# Side-chain swaps in a minibinder against an Arenibacter receiver domain

The target was a response regulator receiver domain-containing protein from Arenibacter.

Target sequence: MNHKNVLVVENSILDAILIKEAFNHKGIPCNVHLAQSGKEAMDFFKEQGLTLFSNSLDLVLINEELTQVGEVDLIASIKEKAATMVPIIVLTDTKDQSQQSQAPGANSYLAKPLEVTDFVNMINKVKNYWLEVVC

Starting binder sequence: MSEEEKELLAKIFARYFGEESADIFDVVLDLADEFPDIDDEDIYKEKVKKAFREKYPDASEDEKEIWDEIIDELVERFVREREREEEEQ

The two are predicted to dock like this:
């Protein structure tokens, strides 16, 4: 069975490694690509990702703060370039001082738990549902 | 934070950032116990960075930069956790 390809767009080094650890643990083997900014995610698609990810991108997790790259909507760009309907999950920061905003086009919007174990458990549930159940 | 969560973080830090980084979390907690009245997040970050660099003086500049970034985020998380617990009491 081929690895599932997962794109994670997240600027927090702690959150990024927790997400990567959750995907590297048990279950379906995953190739996790980390982008620490929306620009970095766009650049990845420009270089190599369009040919690889357009045929096999299976899941995207994006920090809500990174969904706008200048005037470009990253979610819309990903959906336009992906060869298949890829599920896109937006992660919101529970430390946010304002109301959560909804980035259009995402399949789900999840608040990041403060507790490390809860966060890892949430990511494991995302992995199982979108890569195993919905597939 | 539970002991299980501390052990998980230490294991993850060691895996992704080197064995020395596992001690960062301990340094944060030890300083919190020693200086419970520190109100300034930036001062707290500086104290943790200084303590950790004194513990590992031979680290490369790349390692120090990574540790500083982790320390910044850990202290921010720790301060927010402490504020939340105070509000819940």
């Amino acid at each position: 069975m081929n690895h599932k390809n997962v794109l994670v767009v997240e600027n927090s080094i702690l959150d990024a490694i927790l997400i990567k650890e959750a995907f590297n643990h048990k279950g379906i083997p995953c190739n996790v690509h980390l982008a620490q900014s929306g620009k970095e995610a766009m650049d990845f698609f420009k270089e190599q990702g369009l040919t690889l990810f357009s045929n096999s991108l299976d899941l995207v997790l994006i920090n809500e703060e990174l969904t706008q790259v200048g005037e470009v909507d990253l979610i819309a760009s990903i959906k336009e370039k992906a060869a298949t309907m890829v599920p896109i999950i937006v992660l919101t920061d529970t430390k946010d001082q304002s109301q959560q905003s909804q980035a259009p086009g995402a399949n789900s919007y999840l608040a990041k738990p403060l507790e490390v174990t809860d966060f890892v458990n949430m990511i494991n549930k995302v992995k199982n549902y979108w890569l195993e159940v919905v597939c | 934070m539970s002991e299980e969560e501390k052990e998980l973080l230490a294991k993850i830090f060691a895996r992704y950032f080197g064995e020395e980084s596992a001690d960062i979390f301990d340094v944060v907690l030890d300083l919190a116990d020693e200086f419970p009245d520190i109100d300034d997040e930036d001062i707290y970050k500086e104290k943790v960075k200084k303590a950790f660099r004194e513990k590992y003086p031979d680290a490369s500049e790349d390692e120090k930069e990574i540790w500083d970034e982790i320390i910044d985020e850990l202290v921010e998380r720790f301060v927010r956790e402490r504020e939340r617990e105070e509000e819940e009491q």

All structures were modelled and all binding effects predicted from them, so nothing here was measured.

## Contacts around target Leu14 and Val116

The first mutant, L74K, was predicted to bind worse than the starting design. Leu74, on binder helix 4, had rested against target Leu14, and with lysine there the binder could not be placed reliably. A charged amine was probably a poor partner for that nonpolar side chain.

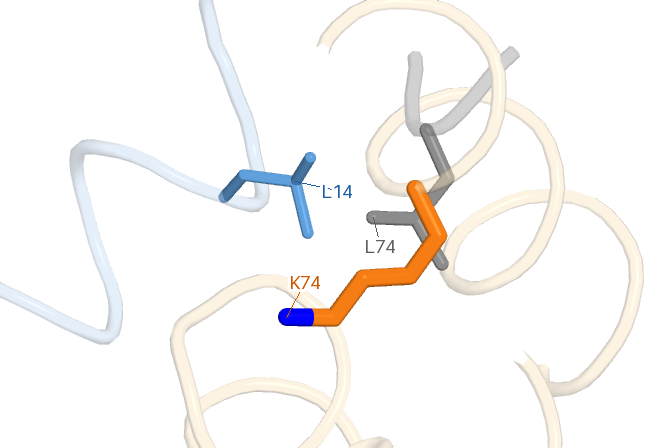
L74K laid onto the earlier design's pose beside target Leu14, with the old side chain gray, the new one orange and the target blue. Dashes in these pictures mark polar contacts in a single prediction; a bond that most other predictions lack is treated as absent in the text.

L8V, on binder helix 1, ranked about the same as the start. Leucine had only grazed target Val116, and valine grazed target Val116 and Thr117, so there was apparently little packing to lose. The starting design remained the running best.

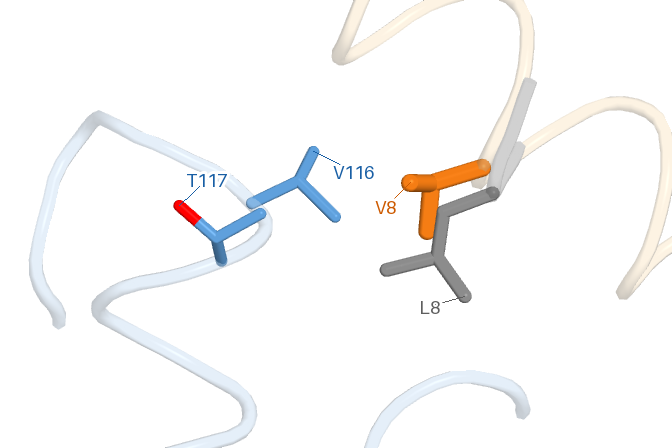
L8V with target Val116 and Thr117.

L74H was disfavored by the calculation. The binder's leucine contact with target Leu14 gave way to an uncertain pose. Histidine is usually neutral, which suggested that the trouble at this position went beyond charge to polarity or shape.

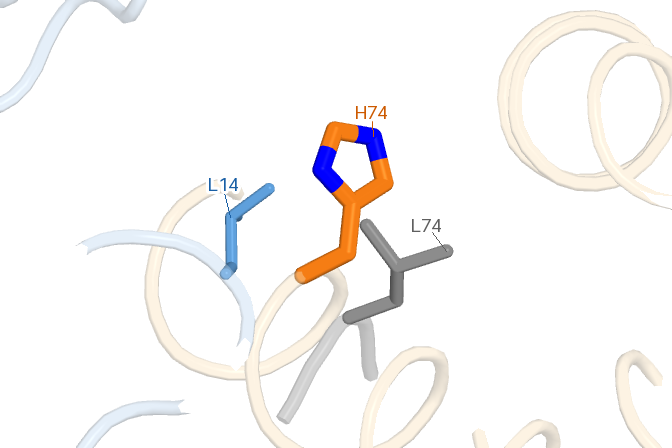
L74H with target Leu14.

## Polar residues along helices 4 and 1

R84I left predicted binding essentially unchanged and was not kept. Arg84 of binder helix 4 had lain against target Leu114 and formed a salt bridge with target Glu115. Isoleucine preserved only the packing, so the bridge seemed dispensable in this setting.

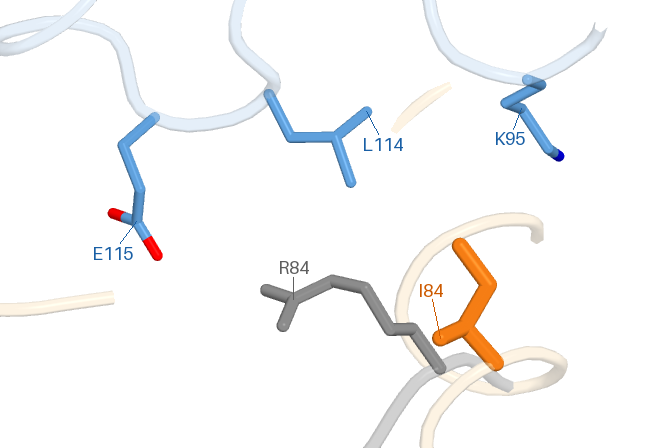
R84I with target Lys95, Leu114 and Glu115.

The triple mutant F17M/E69R/R77N ranked worse than the start. Binder Phe17 had covered target Ile13 and Ile17, binder Glu69 had touched the same Ile13, and binder Arg77 had paired with target Asp15. No dependable pose emerged. Asparagine could not have kept the salt bridge, but the removed aromatic ring or the reversed charge might have mattered just as much.

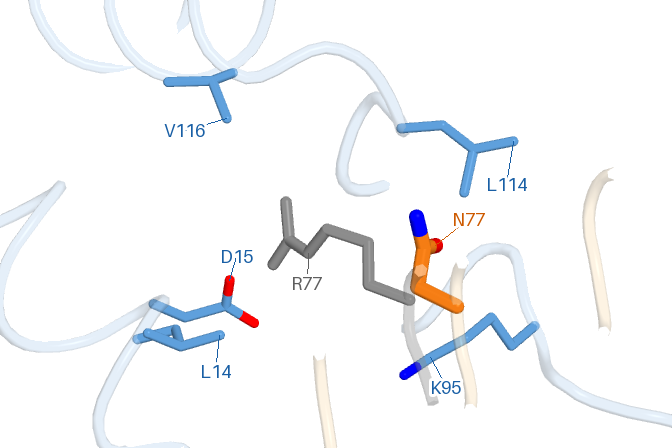
R77N laid onto the earlier design's pose, with target residues including Leu14, Asp15 and Leu114.

E73V/R84M was computed to be unfavorable, and its placement on the target was uncertain. Binder Glu73 had nestled against target Ser12, Ile13 and Leu14, hydrogen bonding to the serine and to the backbone of the other two. A carboxylate suits the exposed amides at the start of a helix, whereas valine's side chain cannot bond to them. Since binder position 84 had tolerated isoleucine, E73V was the likelier cause, although it was not isolated.

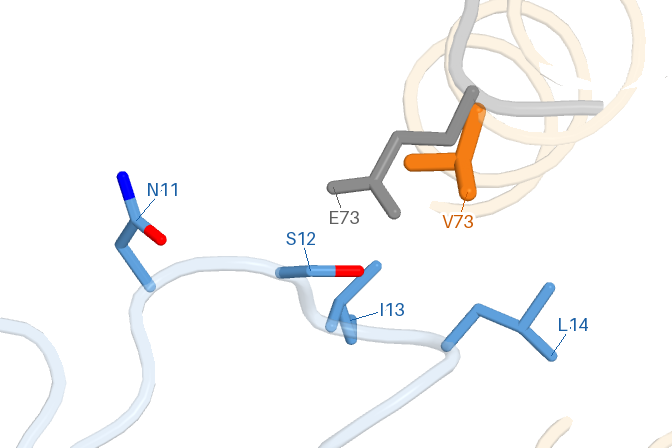
E73V with target Asn11, Ser12, Ile13 and Leu14.

With Y16Q, on binder helix 1, predicted binding was stronger. Tyrosine had leaned on target Ile17 and Lys20 and hydrogen bonded to target Glu21 and Asn24. Glutamine kept the Ile17 packing and the Glu21 bond, and formed a bond to the Ile17 backbone. Elsewhere, binder Ile70 reached target Ile17 and binder Arg77 bonded to target Ser12, while binder Ile12 and Phe17 lost touch with target Ile17 and Ile13, respectively. Binder Glu81 also no longer sat near the like-charged target Glu115. The slimmer, flexible amide may have let both helices settle differently. This mutant became the running best.

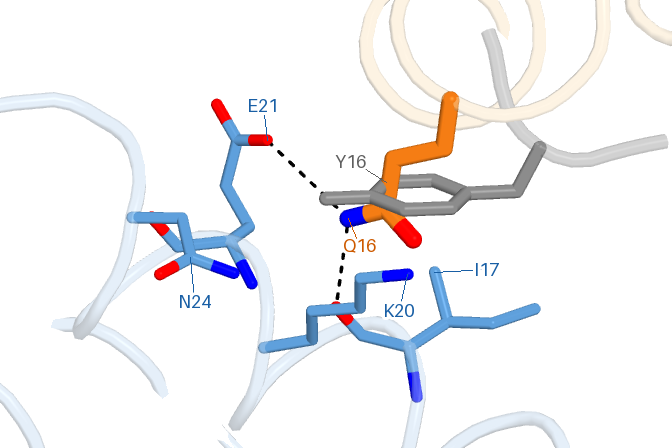
Y16Q with target Ile17, Lys20, Glu21 and Asn24.

R77Y, made on that background, was predicted to bind far worse. Binder Arg77 had combined a salt bridge to target Asp15 with a hydrogen bond to target Ser12 and packing against target Leu14. The tyrosine mutant could not be positioned with confidence, perhaps because this version of the interface relied on polar contacts that a rigid, neutral ring could not reproduce.

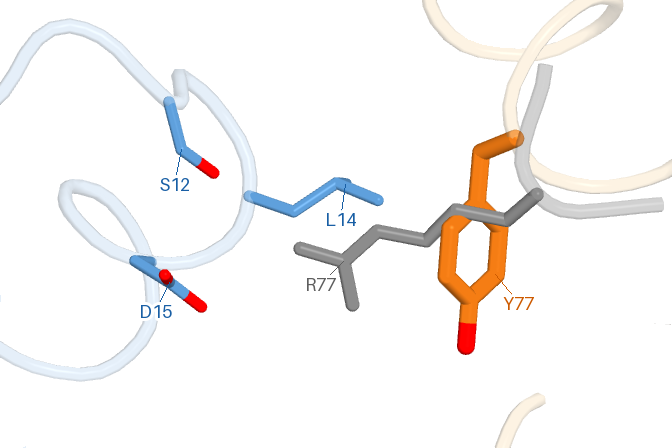
R77Y laid onto the earlier design's pose, with target Ser12, Leu14 and Asp15.

K11E was favored by the calculation and joined Y16Q in the running best. Neither lysine nor glutamate at this site on binder helix 1 made a lasting contact with the target. Binder Arg77, however, left target Ser12 and Leu14 and bonded to the backbone of target Leu114. These contacts did not clearly explain the gain, which may have been indirect.

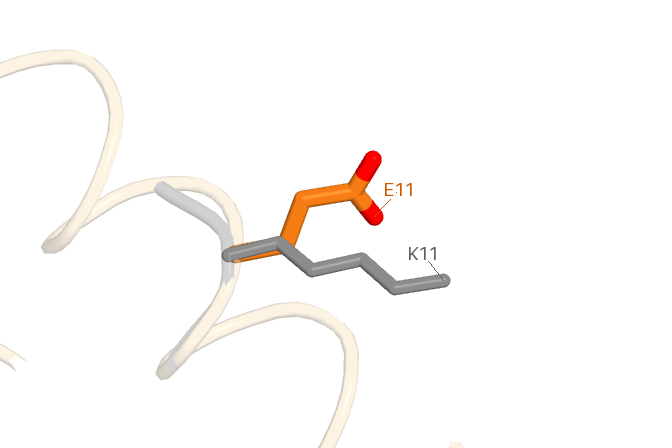
K11E, with no target residue near enough to draw.

## The face toward target Ile13, Ile17 and Val116

F13Y/E73K/E81Q ranked far worse than the running best. Binder Phe13 had touched target Ile17, binder Glu81 had touched target Leu114, and binder Glu73 had held target Ser12 through Leu14. The mutant had no trustworthy pose. Lysine's side chain cannot accept hydrogen bonds from backbone amides, making E73K a plausible culprit, though the three swaps were not separated.

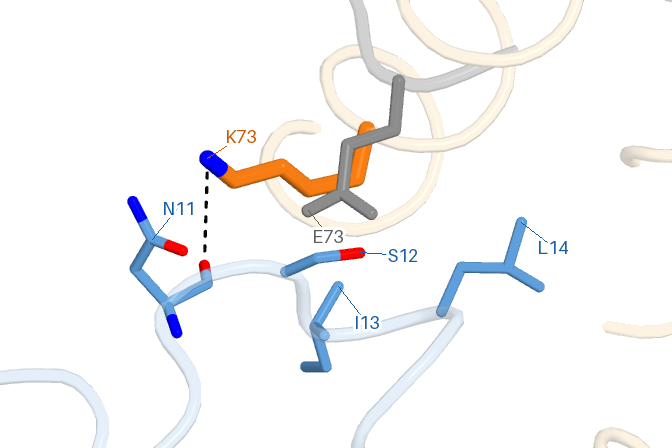
E73K with target Asn11, Ser12, Ile13 and Leu14.

Predicted binding was also far weaker for R15K/F17E/E73Y, whose position on the target was unresolved. The swaps shortened the binder side chain paired with target Glu21, put a charge where binder Phe17 had met target Ile17, and replaced the carboxylate of binder Glu73 with a bulky ring. Any of these could have contributed.

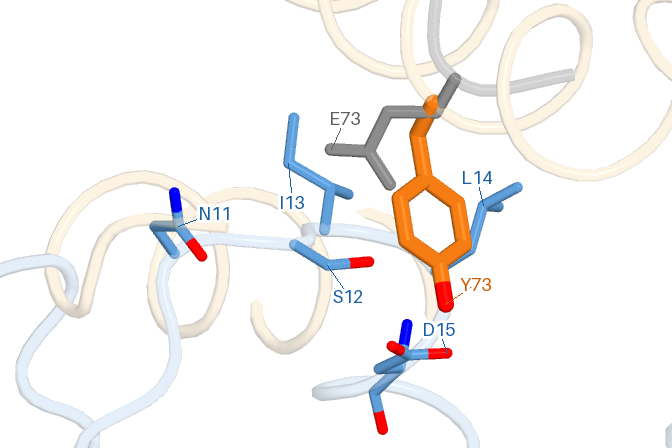
E73Y laid onto the earlier design's pose, with target Asn11 through Asp15.

The single swap L9A was computed to be strongly unfavorable. Leu9 of binder helix 1 had sat against target Val116, and the alanine mutant yielded no reliable complex. A methyl group was probably too short to fill the nonpolar space between that helix and the target.

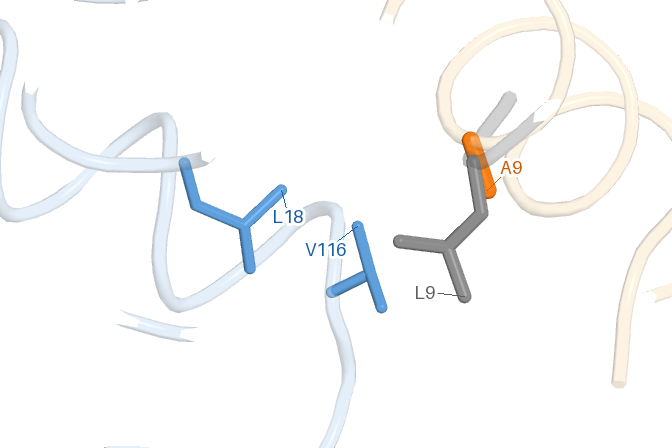
L9A with target Leu18 and Val116.

E73M was predicted to bind far worse, again without a well-defined pose. This mutant isolated binder position 73. Methionine has enough length to pack against target Ser12, Ile13 and Leu14 as glutamate had, but it is a poor hydrogen bond acceptor. The carboxylate's bonds thus appeared central, consistent with the mutants that carried valine, lysine or tyrosine there.

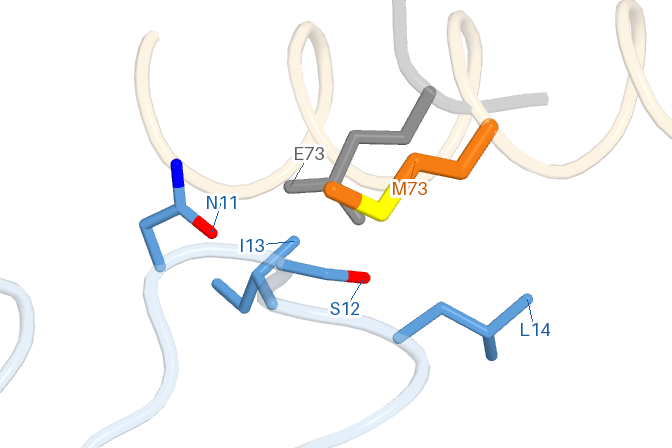
E73M with target Asn11, Ser12, Ile13 and Leu14.

## The interface rim and the target's loops

E83A, on binder helix 4, ranked worse. Neither side chain engaged the target steadily. Binder Arg77 gave up its bond to the backbone of target Leu114 and returned to target Ser12 and Leu14, while binder Glu69 gained a bond to target Gln36. The arginine's shift reversed the one seen with K11E, but the contacts did not establish a cause.

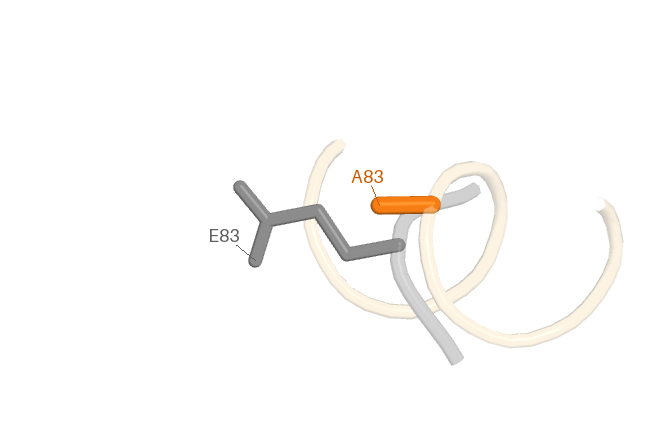
E83A, with the old binder laid onto the new pose and no target residue near enough to draw.

The calculation disfavored R15M, leaving K11E/Y16Q as the running best. Arg15 of binder helix 1 had formed a salt bridge with target Glu21, which methionine only brushed. Binder Ile12 regained its contact with target Ile17, but that apparently did not make up for the missing charge pair.

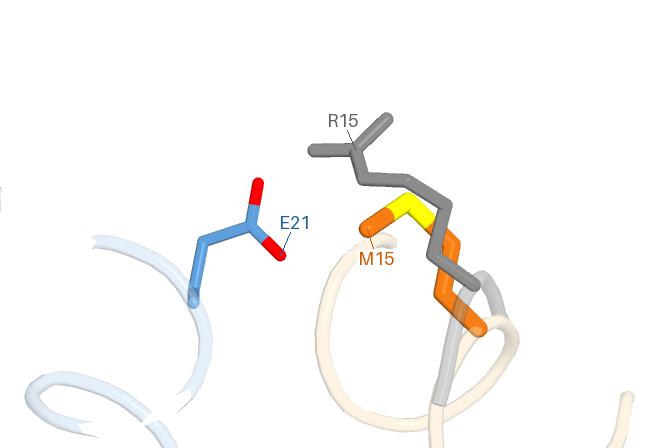
R15M with target Glu21.

E69Q/R77Y/R80K, all on binder helix 4, was predicted to bind better and became the running best. Binder Gln69 kept glutamate's contact with target Ile13 and added a hydrogen bond to the backbone of target Asn11, perhaps because an amide can donate as well as accept. Binder Tyr77 lay against target Leu114, where arginine had bonded to the backbone. Binder Lys80 reached the same leucine, whereas Arg80 had lacked a steady partner. Binder Arg84 also regained its salt bridge with target Glu115, which binder Glu5 stopped packing against.

R77Y alone had been strongly disfavored, but that was before K11E, when binder Arg77 still engaged target Ser12 and Leu14. The changed background or the accompanying swaps may have accommodated the ring, and no single swap could be credited.

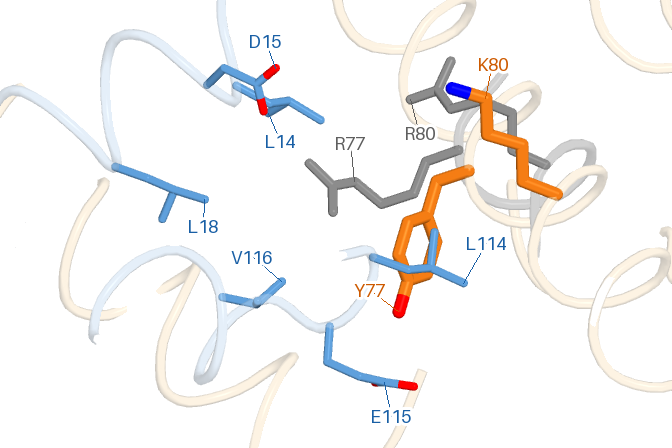
R77Y and R80K with target residues including Asp15, Leu114 and Glu115.

## Helix 1 and the scaffold behind it

F35Y/P36K was computed to be favorable and was carried forward. These positions, in binder helix 2 and the adjoining loop, had no persistent target contact before or after. The visible difference was at binder Glu5, which gained hydrogen bonds to the side chain and backbone of target Thr117. Replacing a proline can loosen a loop and let helices adjust, but the contacts did not show how either swap acted.

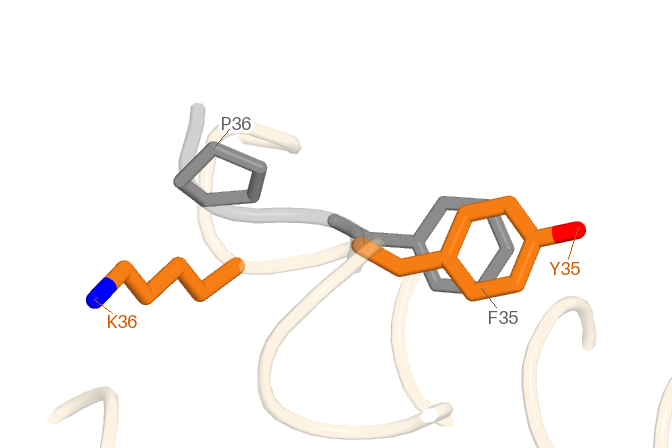
F35Y and P36K, with no target residue near enough to draw.

L8Y/E46R ranked level with the running best and was not kept. Where binder Leu8 had skimmed target Val116 and Thr117, tyrosine packed against target Val116 and Val120. Position 46, on binder helix 3, had no steady contact in either form. Meanwhile, binder Glu5 lost its packing on target Val116 and its bonds to target Thr117, so gains and losses may have cancelled.

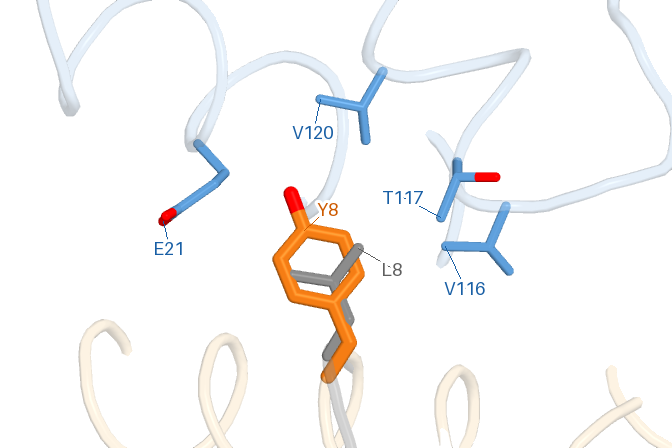
L8Y with target Glu21, Val116, Thr117 and Val120.

For L9V/F13L, predicted binding was weaker. Binder Leu9 had fitted against target Leu18 and Val116, which the shorter valine scarcely reached. Leucine at binder position 13 retained phenylalanine's contact with target Ile17, while binder Gln16 lost its packing there. Together with L9A, this suggested that position 9 needed leucine's reach, although F13L may have shared the cost.

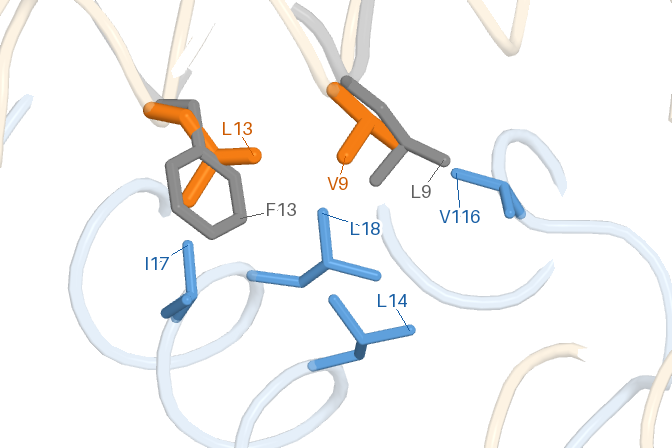
L9V and F13L with target Leu14, Ile17, Leu18 and Val116.

## The whole interface

The overall best design carried K11E/Y16Q/F35Y/P36K/E69Q/R77Y/R80K. It was predicted to bind far better than the start, and its interface was modelled with confidence.

Final binder sequence: MSEEEKELLAEIFARQFGEESADIFDVVLDLADEYKDIDDEDIYKEKVKKAFREKYPDASEDEKEIWDQIIDELVEYFVKEREREEEEQ

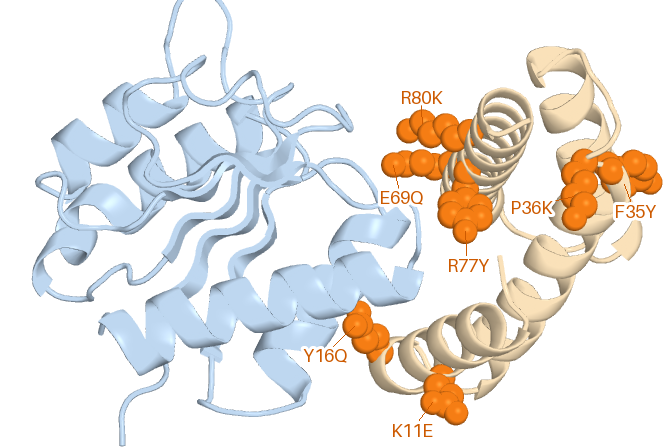
The final complex, with the target pale blue, the binder pale orange and the side chains that differ from the start as orange spheres.

The predictions favored a binder that laid helices 1 and 4 over the target's nonpolar patch and anchored them with a carboxylate. Binder Glu73 supplied that anchor at target Ser12 and the backbone of target Ile13 and Leu14, and every mutant that replaced it ranked worse or far worse. Leucine was preferred at binder position 9, against target Leu18 and Val116, and at position 74, against target Leu14. Binder Ile12, Phe13 and Phe17 surrounded target Ile17, though none was swapped alone.

At the rim, the calculation favored arginine at binder position 15, opposite target Glu21, and glutamine over tyrosine at position 16. Binder Gln69, Tyr77 and Lys80 were favored as a set, reaching the target's loops at Asn11 and Leu114. Binder positions 8 and 84 tolerated some change, while K11E and F35Y/P36K improved predicted binding without steady contacts of their own.

The predictions argued against removing the carboxylate at binder position 73, shortening Leu9, putting polar side chains at position 74, giving up the charge at position 15, or assuming that tyrosine at position 77 would suit a different background.